The target is the conjugal transfer protein from Betalipothrixvirus.

Target sequence: MDDRVYYLIKLLLYVAKQEKARVTPTKLQKIFFLLEKEKGIDLGLDFKPFIFGPSSDLLQDYVNKLVEMGEIEEKARGVRDVFTGFVIAYRRRYILKSEFTPNESDEEIMKFFKKWVRKSTDKILKYVYKKYPESFYHYPYRLFDPLFNSKKAKD

Starting binder: DEEMDSVEFSPDEIVAKIKQFRDSHAGRLNPDIRAIVDFMIDEVRMNLLDSDDVADGLTLISEYLLDGHGAAAQ

In silico complex, binder last:
Amino acid sequence: MDDRVYYLIKLLLYVAKQEKARVTPTKLQKIFFLLEKEKGIDLGLDFKPFIFGPSSDLLQDYVNKLVEMGEIEEKARGVRDVFTGFVIAYRRRYILKSEFTPNESDEEIMKFFKKWVRKSTDKILKYVYKKYPESFYHYPYRLFDPLFNSKKAKD
Amino acid sequence: DEEMDSVEFSPDEIVAKIKQFRDSHAGRLNPDIRAIVDFMIDEVRMNLLDSDDVADGLTLISEYLLDGHGAAAQ
């Protein structure tokens, strides 16, 4: 396991805590994808196309290890249908638990994380869909065009 | 809503929630969105989507319905 990836996951969660932002599995995956694609930082995460965009099993392994070691915590919450009030799914988020001090040399990465962690998941997905459509399965993403092109009801 | 420790959800449990959503919105789901919902059920059964993915997908569908793109709006 690469110590740099462990550090960067904790750095993302540190920035998220400062911004009072939630980091779900989807946000974590997309932000790390964008880190590799747009900042040119090669972490060897081997992102592959999936239905809701790029996903890395390796990144998930790093996250799972941090949870196992107690350095981060995983909490779940019901997502409710705004029309019915029924719980329609459960969504996780990650919380930094260990003491953590950012390296002074990572100011640019922290600025990048701040930019993305503040955005809602749908805005991140729409950006990735528009700029990196090859990261969505070709056949299903045509099926999903109505969702990714729809206007957001509110921010 | 209250947070809890993470729990594992079986594919069947996740499918049941998607079907509940689909049935609750039967008159509001145009064919394009119904196809997406049915596709998500298939993907969950193949272990290609988990609860977090479904949360994202159903949230996107809910936003689509709030924008007035549902049933007769097509």
């Amino acid at each position: 396991m690469d110590d740099r990836v462990y550090y960067l996951i904790k750095l993302l969660l540190y920035v998220a805590k400062q911004e009072k932002a939630r980091v779900t599995p989807t946000k974590l995956q997309k932000i790390f994808f964008l880190l590799e694609k747009e900042k040119g930082i090669d972490l060897g995460l081997d992102f592959k196309p999936f239905i809701f965009g790029p996903s890395s099993d390796l990144l998930q392994d790093y996250v799972n290890k941090l949870v196992e070691m107690g350095e981060i915590e995983e909490k779940a919450r019901g997502v409710r249908d705004v029309f019915t009030g029924f719980v329609i799914a459960y969504r996780r988020r990650y919380i930094l638990k260990s003491e953590f001090t950012p390296n002074e040399s990572d100011e640019e990465i922290m600025k990048f994380f701040k930019k993305w962690v503040r955005k809602s998941t749908d805005k991140i997905l729409k950006y990735v869909y528009k700029k990196y459509p090859e990261s969505f399965y070709h056949y299903p993403y045509r099926l999903f065009d109505p969702l990714f092109n729809s206007k957001k009801a509110k921010d | 809503d209250e947070e809890m420790d993470s729990v594992e959800f079986s594919p069947d449990e996740i499918v049941a929630k998607i079907k509940q959503f689909r049935d609750s919105h039967a008159g509001r789901l145009n064919p394009d969105i119904r196809a997406i919902v049915d596709f998500m059920i298939d993907e969950v059964r193949m272990n290609l989507l988990d609860s977090d993915d479904v949360a994202d997908g159903l949230t996107l569908i809910s936003e689509y319905l709030l924008d007035g793109h549902g049933a007769a709006a097509q």

All structures and binding effects here are predictions, drawn from computer models of the interface rather than from measurement.

## Round 1: positions 21, 59 and 63

The binder's swaps are F21->Y, T59->E and E63->N. F21 rests against target D81 and I88, T59 hydrogen-bonds to target R91, and E63 sits near the like-charged target D122.

Together the substitutions enhance predicted affinity, and this design becomes the current lead. Y21 keeps the same partners, E59 forms a salt bridge with R91, and N63 hydrogen-bonds to D122. Adding an attraction while removing a repulsion plausibly helps, though no single swap can take the credit.

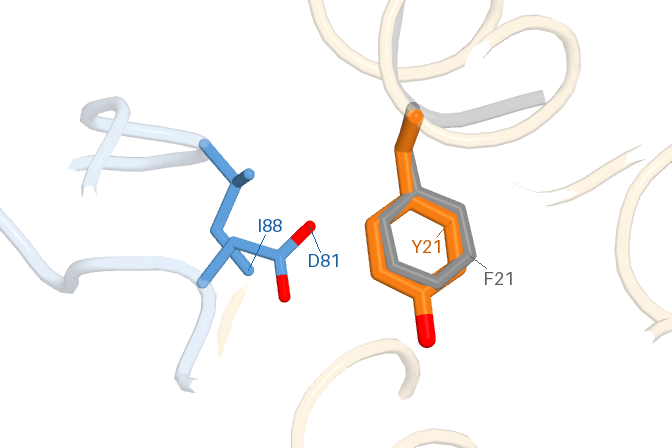
F21->Y beside target D81 and I88, with the old side chain gray, the new one orange and target residues blue. Dashes in these pictures mark polar contacts in a single prediction; a bond that most other predictions lack is treated as absent in the text.

## Round 2: positions 1, 9 and 56

Next come D1->P, F9->L and D56->E. In the current lead, D1 touches target R77, F9 lies against target Y90, and D56 hydrogen-bonds to target T26 while pairing with R91.

These swaps leave a weaker predicted binder, so the lead stays. P1 has no lasting contact, and L9 still meets Y90. E56 keeps the salt bridge and reaches target T121 and L125, but loses the T26 hydrogen bond, which may need the shorter acid.

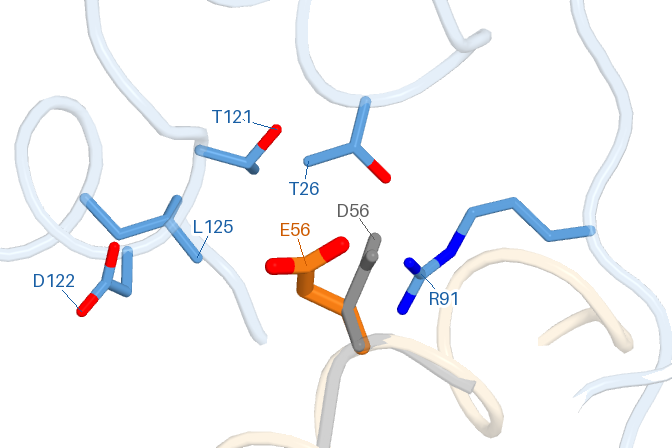
D56->E among target T26, R91, T121, D122 and L125.

## Round 3: positions 39, 49 and 61

This round combines F39->N, L49->A and I61->F. Binder F39 nestles among target I51, Y137, L143 and F144; L49 covers target I51 and F52; I61 meets target L147.

Binding drops sharply, per the model, and the swaps are discarded. F61 still reaches L147, but N39 and A49 only graze the target. Uncovering this hydrophobic surface is the likely cost.

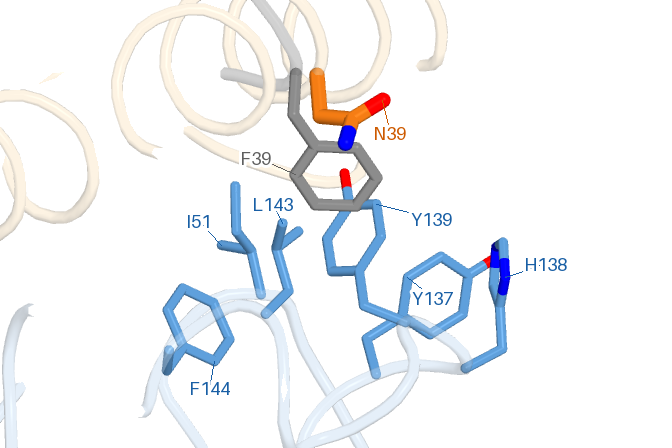
F39->N with target I51, Y137, L143 and F144.

## Round 4: positions 43, 52 and 59

The swaps are E43->Y, D52->Y and E59->D. Binder E43 hydrogen-bonds to target Y137, and E59 pairs with target R91. D52 touches target P25 and holds R92 by both a salt bridge and a backbone hydrogen bond.

The combination probably impairs binding severely and is dropped. Y43 leans on target I51, and D59 keeps its salt bridge. Y52 lies along target Y90, R91 and R92 without the old polar bonds, and binder D50 also loses its bridge to R92. Leaving that arginine without these acidic partners may explain much of the loss.

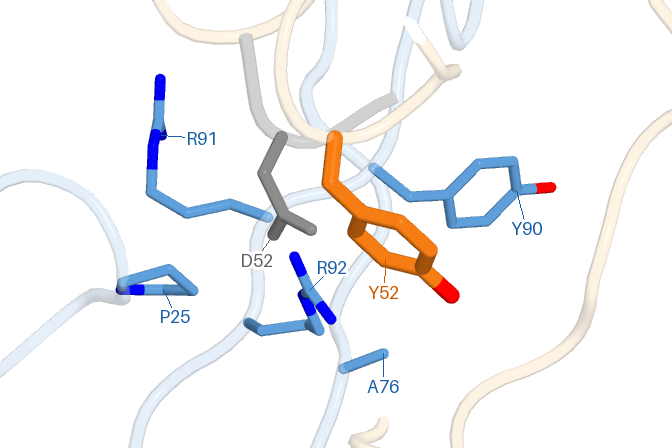
D52->Y near target P25, Y90, R91 and R92.

## Round 5: positions 17, 21, 24 and 43

Here we make K17->V, Y21->V, S24->A and E43->F. Binder K17 and Y21 both touch target I88, and Y21 also meets D81. S24 brushes target T84, and E43 hydrogen-bonds to target Y137.

The substitutions greatly reduce predicted affinity, so none is kept. Both valines still touch I88, and A24 still brushes T84, but V21 no longer reaches D81. F43 sits against target I51 and Y137 with no hydrogen bond. Smaller side chains over I88 and the lost bond could both contribute.

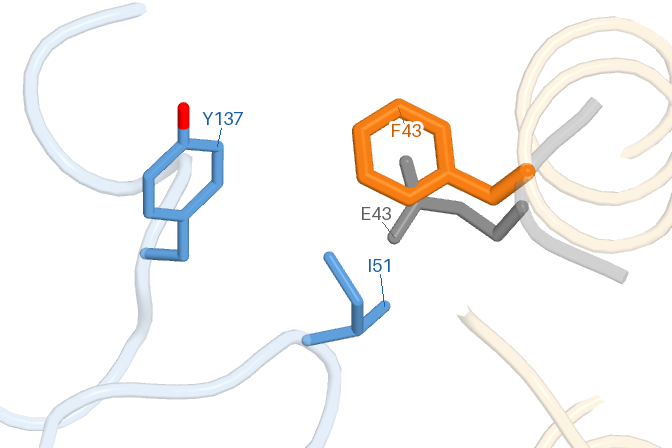
E43->F beside target I51 and Y137.

## Round 6: position 6

S6->N acts alone, in the binder's N-terminal loop, where serine touches and hydrogen-bonds to target E74.

The swap leaves an about equally good binder in the prediction, and the lead is unchanged. N6 makes no persistent contact, while neighboring V7 picks up target A76. The serine's hydrogen bond appears dispensable.

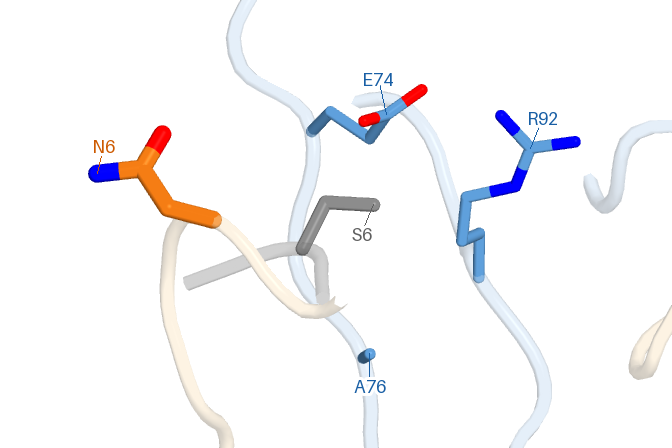
S6->N near target E74, A76 and R92.

## Round 7: position 9

F9->Y adds a hydroxyl to the binder ring that lies against target Y90.

Binding holds roughly steady, per the model, and the lead keeps F9. Y9 meets the same tyrosine, suggesting that the ring does the work and the hydroxyl adds little.

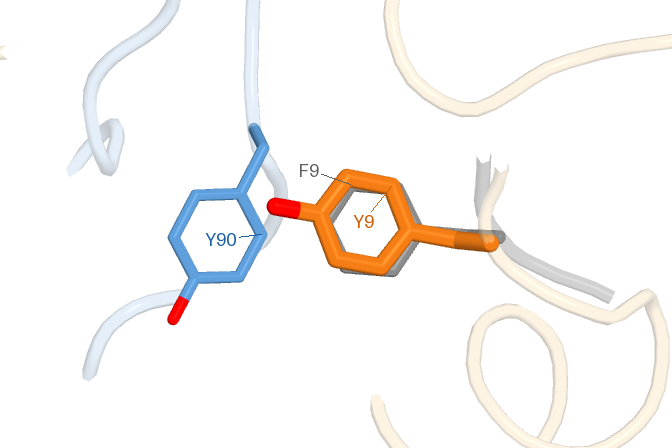
F9->Y beside target Y90.

## Round 8: positions 28, 39 and 58

Now take R28->Y, F39->G and L58->V. Binder R28 lies against target F83, L58 against target I88, and F39 among target I51, Y137, L143 and F144.

The set probably impairs binding heavily and is set aside. V58 retains I88, Y28 finds no stable partner, and G39 hardly reaches I51. As in round 3, losing the F39 ring accompanies a large decline. Glycine may also destabilize helix 2, though neither round isolates this position.

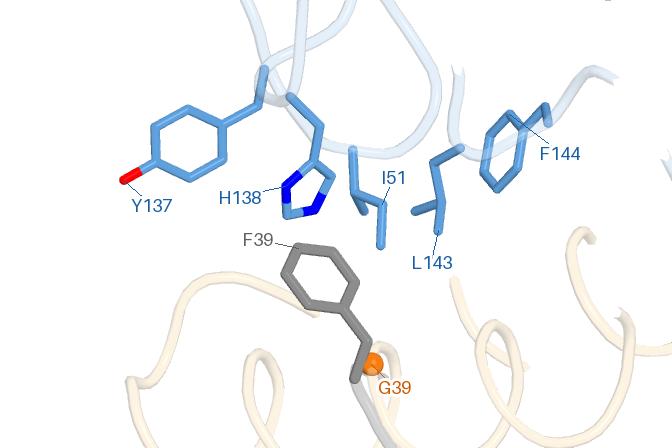
F39->G with target I51, Y137, L143 and F144.

## Round 9: position 40

M40->K changes a residue in the binder's helix 2 that only skims target I51 and F52.

The substitution strongly reduces predicted affinity and is not kept. The model cannot place the variant reliably, so there are no new contacts to read. A charge may be costly beside this hydrophobic patch, or it may disturb the binder's own core.

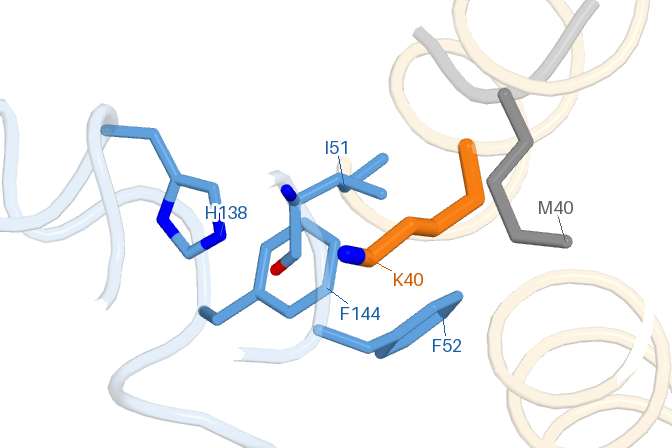
M40->K overlaid on the lead's pose, near target I51, F52, H138 and F144.

## Round 10: position 36

I36->K sits about a turn earlier on the same helix, where isoleucine fits against target L143, F144 and L147.

This leaves a much weaker predicted binder, and the lead stands. The pose shifts, and K36 forms a salt bridge with target D145, keeping L147 but giving up L143 and F144. A new ion pair apparently cannot repay the lost hydrophobic fit.

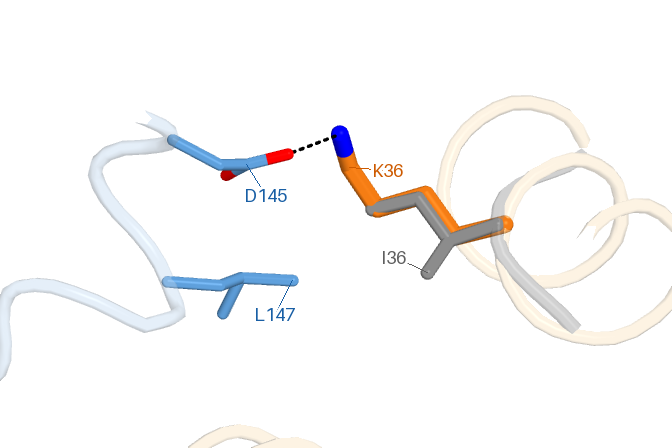
I36->K with target D145 and L147, the old binder overlaid on the new pose.

## Round 11: position 51

S51->M alters the start of the binder's helix 3, where serine hydrogen-bonds to the backbone of target Y90.

Binding rises, per the model, and the variant becomes the current lead. M51 gives up the hydrogen bond and lies across target A89 and Y90. Since the swap comes alone, it earns the credit: covering this strand with a nonpolar chain seems worth more than the polar bond.

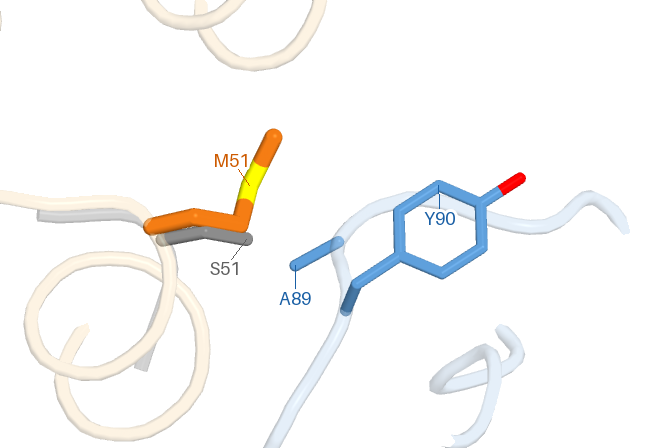
S51->M beside target A89 and Y90.

## Round 12: positions 32, 59, 61 and 66

The swaps are D32->N, E59->H, I61->N and L66->I. Binder D32 grazes target P146, E59 pairs with target R91, I61 touches target L147, and L66 covers target V82 and F83.

Together they probably impair binding badly, and all are dropped. No trustworthy arrangement of the complex emerges. Removing the acid facing R91 and putting a polar group against L147 are reasonable suspects, but their effects cannot be separated.

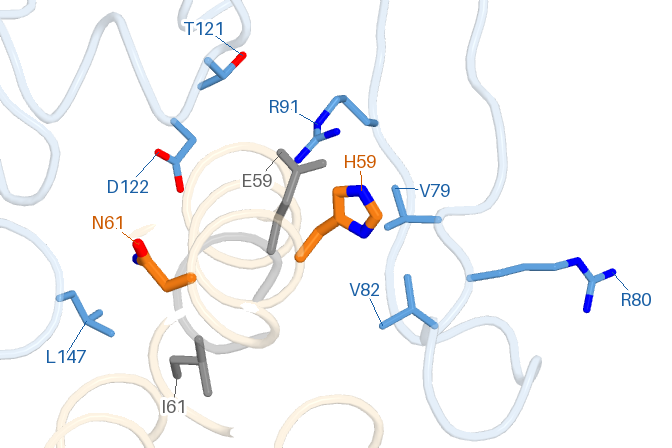
E59->H and I61->N overlaid on the lead's pose, with target V82, R91, D122 and L147.

## Round 13: positions 43, 59, 66 and 67

Consider E43->V, E59->K, L66->F and D67->N. Binder E43 now just brushes target I51, and E59 bridges to target R91. L66 meets target V82 and F83, while D67 shares a backbone hydrogen bond with target A153.

The substitutions reduce predicted affinity substantially, so the lead remains. Again the model settles on no dependable pose. K59 would put a positive charge beside R91, a plausible penalty, although the other swaps may contribute.

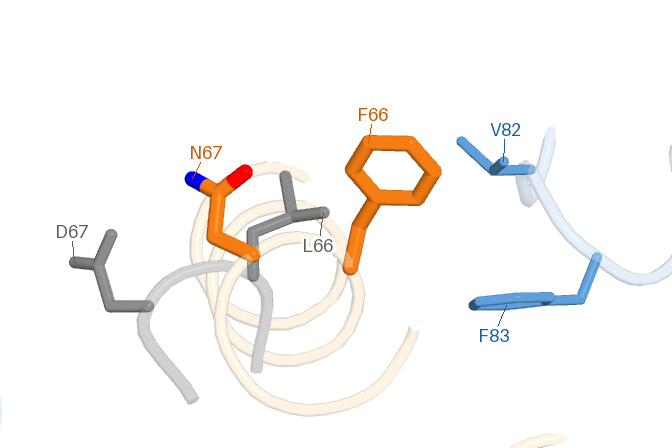
L66->F and D67->N with target V82 and F83.

## Round 14: positions 6, 17, 25 and 65

This round brings S6->A, K17->F, H25->N and L65->I. Binder S6 hydrogen-bonds to target E74 and touches R92. K17 touches target I88 and bonds to the V87 backbone. H25 hydrogen-bonds to target D81 and, like L65, meets target F83.

The swaps leave a stronger predicted binder, which becomes the current lead. A6 keeps its neighbors without the hydrogen bond, and N25 and I65 preserve the old contacts. F17 spreads over target V87, I88 and Y90, while binder Q20 takes over the V87 backbone bond. The broader nonpolar contact is an appealing explanation, but F17 is not tested alone.

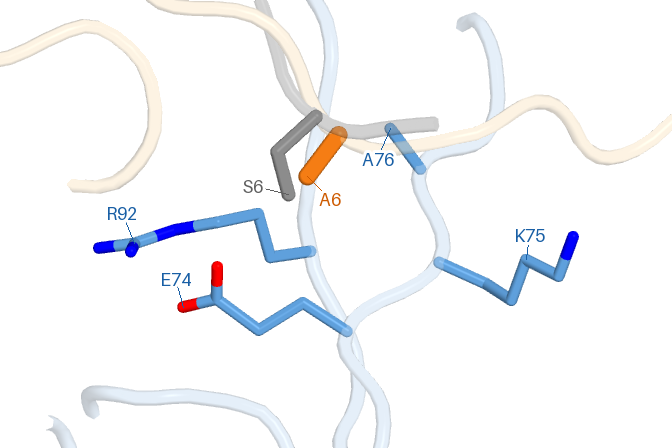
S6->A near target E74, K75, A76 and R92.

## Round 15: position 60

L60->A shortens a side chain on the binder's helix 3 that sits among target F52, D122, L125, L147 and F148.

Binding drops, per the model, so L60 stays. A60 touches only target F144. Leucine seems to fill a largely hydrophobic pocket that a methyl group leaves underfilled.

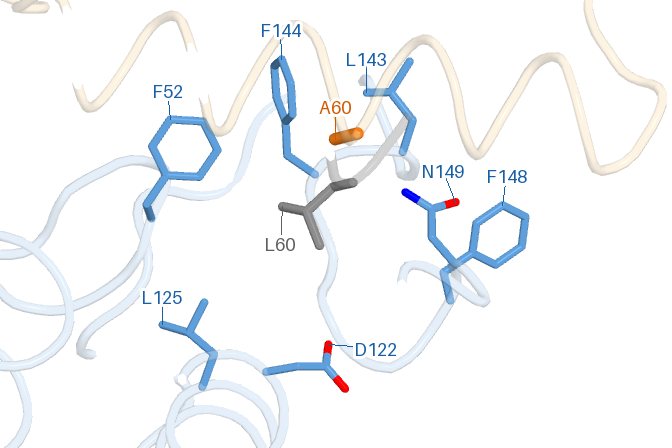
L60->A among target F52, D122, L125, F144 and F148.

## Round 16: positions 51, 62, 63 and 69

Next are M51->S, S62->T, N63->K and H69->F. Binder M51 covers target A89 and Y90, S62 touches target F83, and N63 hydrogen-bonds to target D122. H69 bonds to the backbone of target K151 and touches A153.

The combination probably impairs binding and is not carried forward. S51 regains its bond to the Y90 backbone, T62 keeps F83, K63 forms a salt bridge with D122, and F69 has no consistent partner. Undoing round 11 likely contributes, as may losing the H69 contacts.

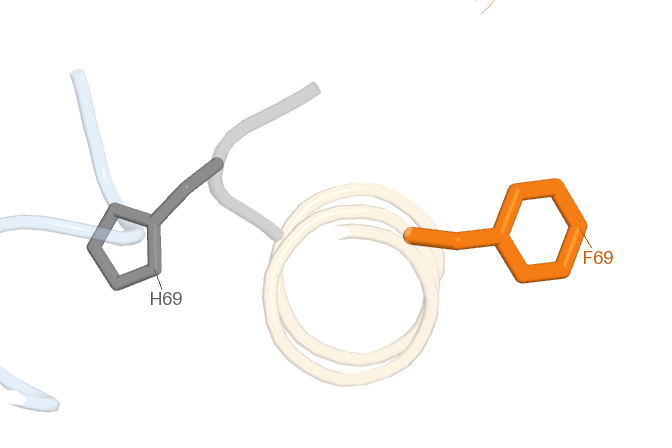
H69->F with the old binder overlaid on the new pose and no target residue close enough to draw.

## Round 17: positions 17, 51 and 62

The swaps are F17->M, M51->Q and S62->T. Binder F17 spans target V87, I88 and Y90, M51 lies over target A89 and Y90, and S62 meets target F83.

The substitutions markedly reduce predicted affinity and are discarded. M17 loses V87, Q51 only skims Y90, and T62 keeps F83. Glutamine is about as long as methionine, so position 51 may need nonpolar character as well as reach, though the other swaps cloud the comparison.

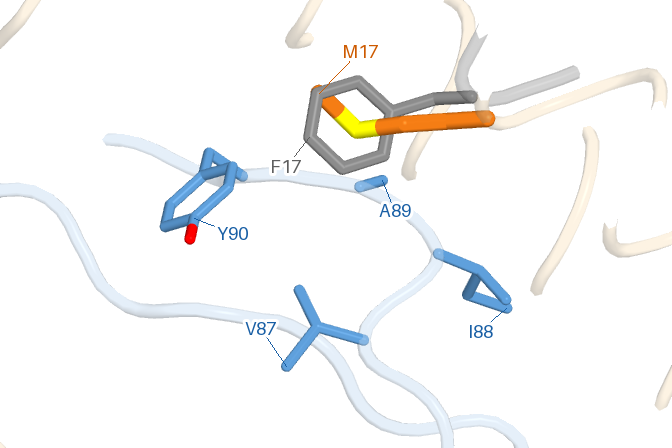
F17->M beside target V87, I88, A89 and Y90.

## Round 18: position 40

M40->L changes the binder methionine that, in the current lead, rests against target F144.

The swap leaves a binder predicted to be about as good, and the lead keeps M40. L40 touches F144 too. Set beside the lysine of round 9, this suggests that hydrophobicity matters more here than exact shape.

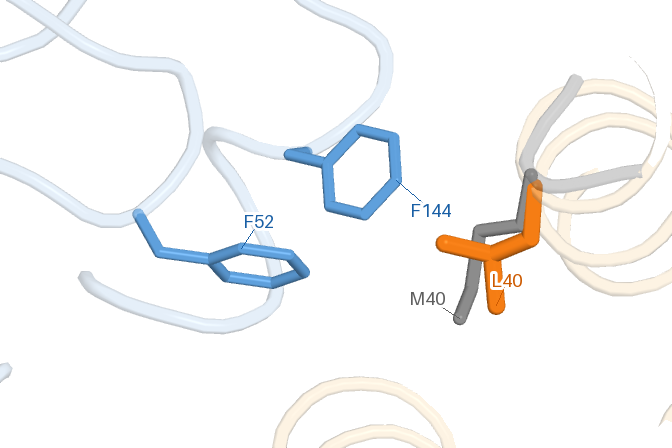
M40->L near target F52 and F144.

## Round 19: positions 6, 24, 25 and 60

Here the swaps are A6->L, S24->D, N25->H and L60->I. Binder A6 touches target E74 and R92, and S24 touches target F86. N25 bonds to target D81 and meets F83, while L60 occupies the pocket of target F52, D122, L125, L147 and F148.

Binding falls, per the model, and the lead is retained. L6 and H25 keep the same partners, but D24 brings a negative charge near D81, and I60 reaches only L147 and F148. Repulsion and a poorly filled pocket may both play a part.

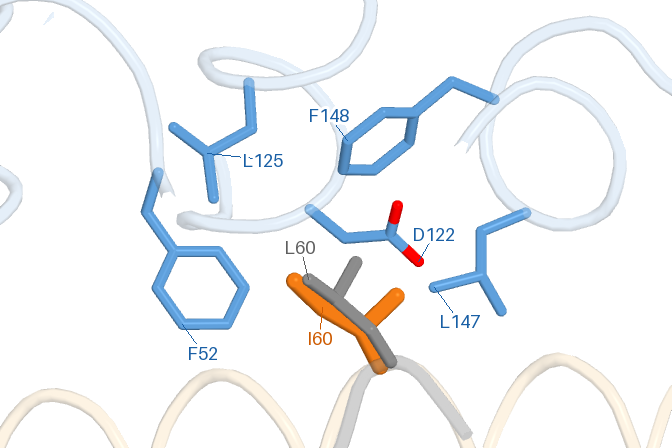
L60->I among target F52, D122, L125, L147 and F148.

## What the target wants

The best design overall comes from round 14 and is predicted to bind far better than the start, with a confidently modelled interface. It carries S6->A, K17->F, F21->Y, H25->N, S51->M, T59->E, E63->N and L65->I.

Final binder: DEEMDAVEFSPDEIVAFIKQYRDSNAGRLNPDIRAIVDFMIDEVRMNLLDMDDVADGLELISNYILDGHGAAAQ

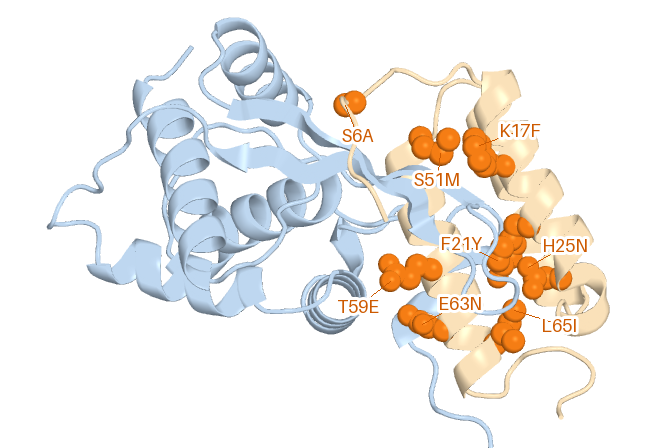
The final complex, with the target pale blue, the binder pale orange and side chains that differ from the start as orange spheres.

The predictions favor nonpolar cover for the target's hydrophobic surfaces. Binder I36, methionine or leucine at 40, and L60 suit the region around target F52, L143, F144, L147 and F148, and M51 suits target A89 and Y90. Single swaps support each of these. Combined swaps also point, less firmly, to aromatic rings at binder 39, beside target L143 and F144, and at 17 and 21, over target I88.

Around these patches, the models favor acids at binder 52, 56 and 59, facing target R91 and R92, and a neutral hydrogen-bonding group at 63, facing target D122. Binder position 6 tolerates asparagine, and position 9 accepts either phenylalanine or tyrosine.

The predictions argue against lysine at binder 36 or 40, a small residue at 60, and a polar one at 51. More tentatively, they advise against removing the ring at 39 or placing like charges beside target D81, R91 or D122.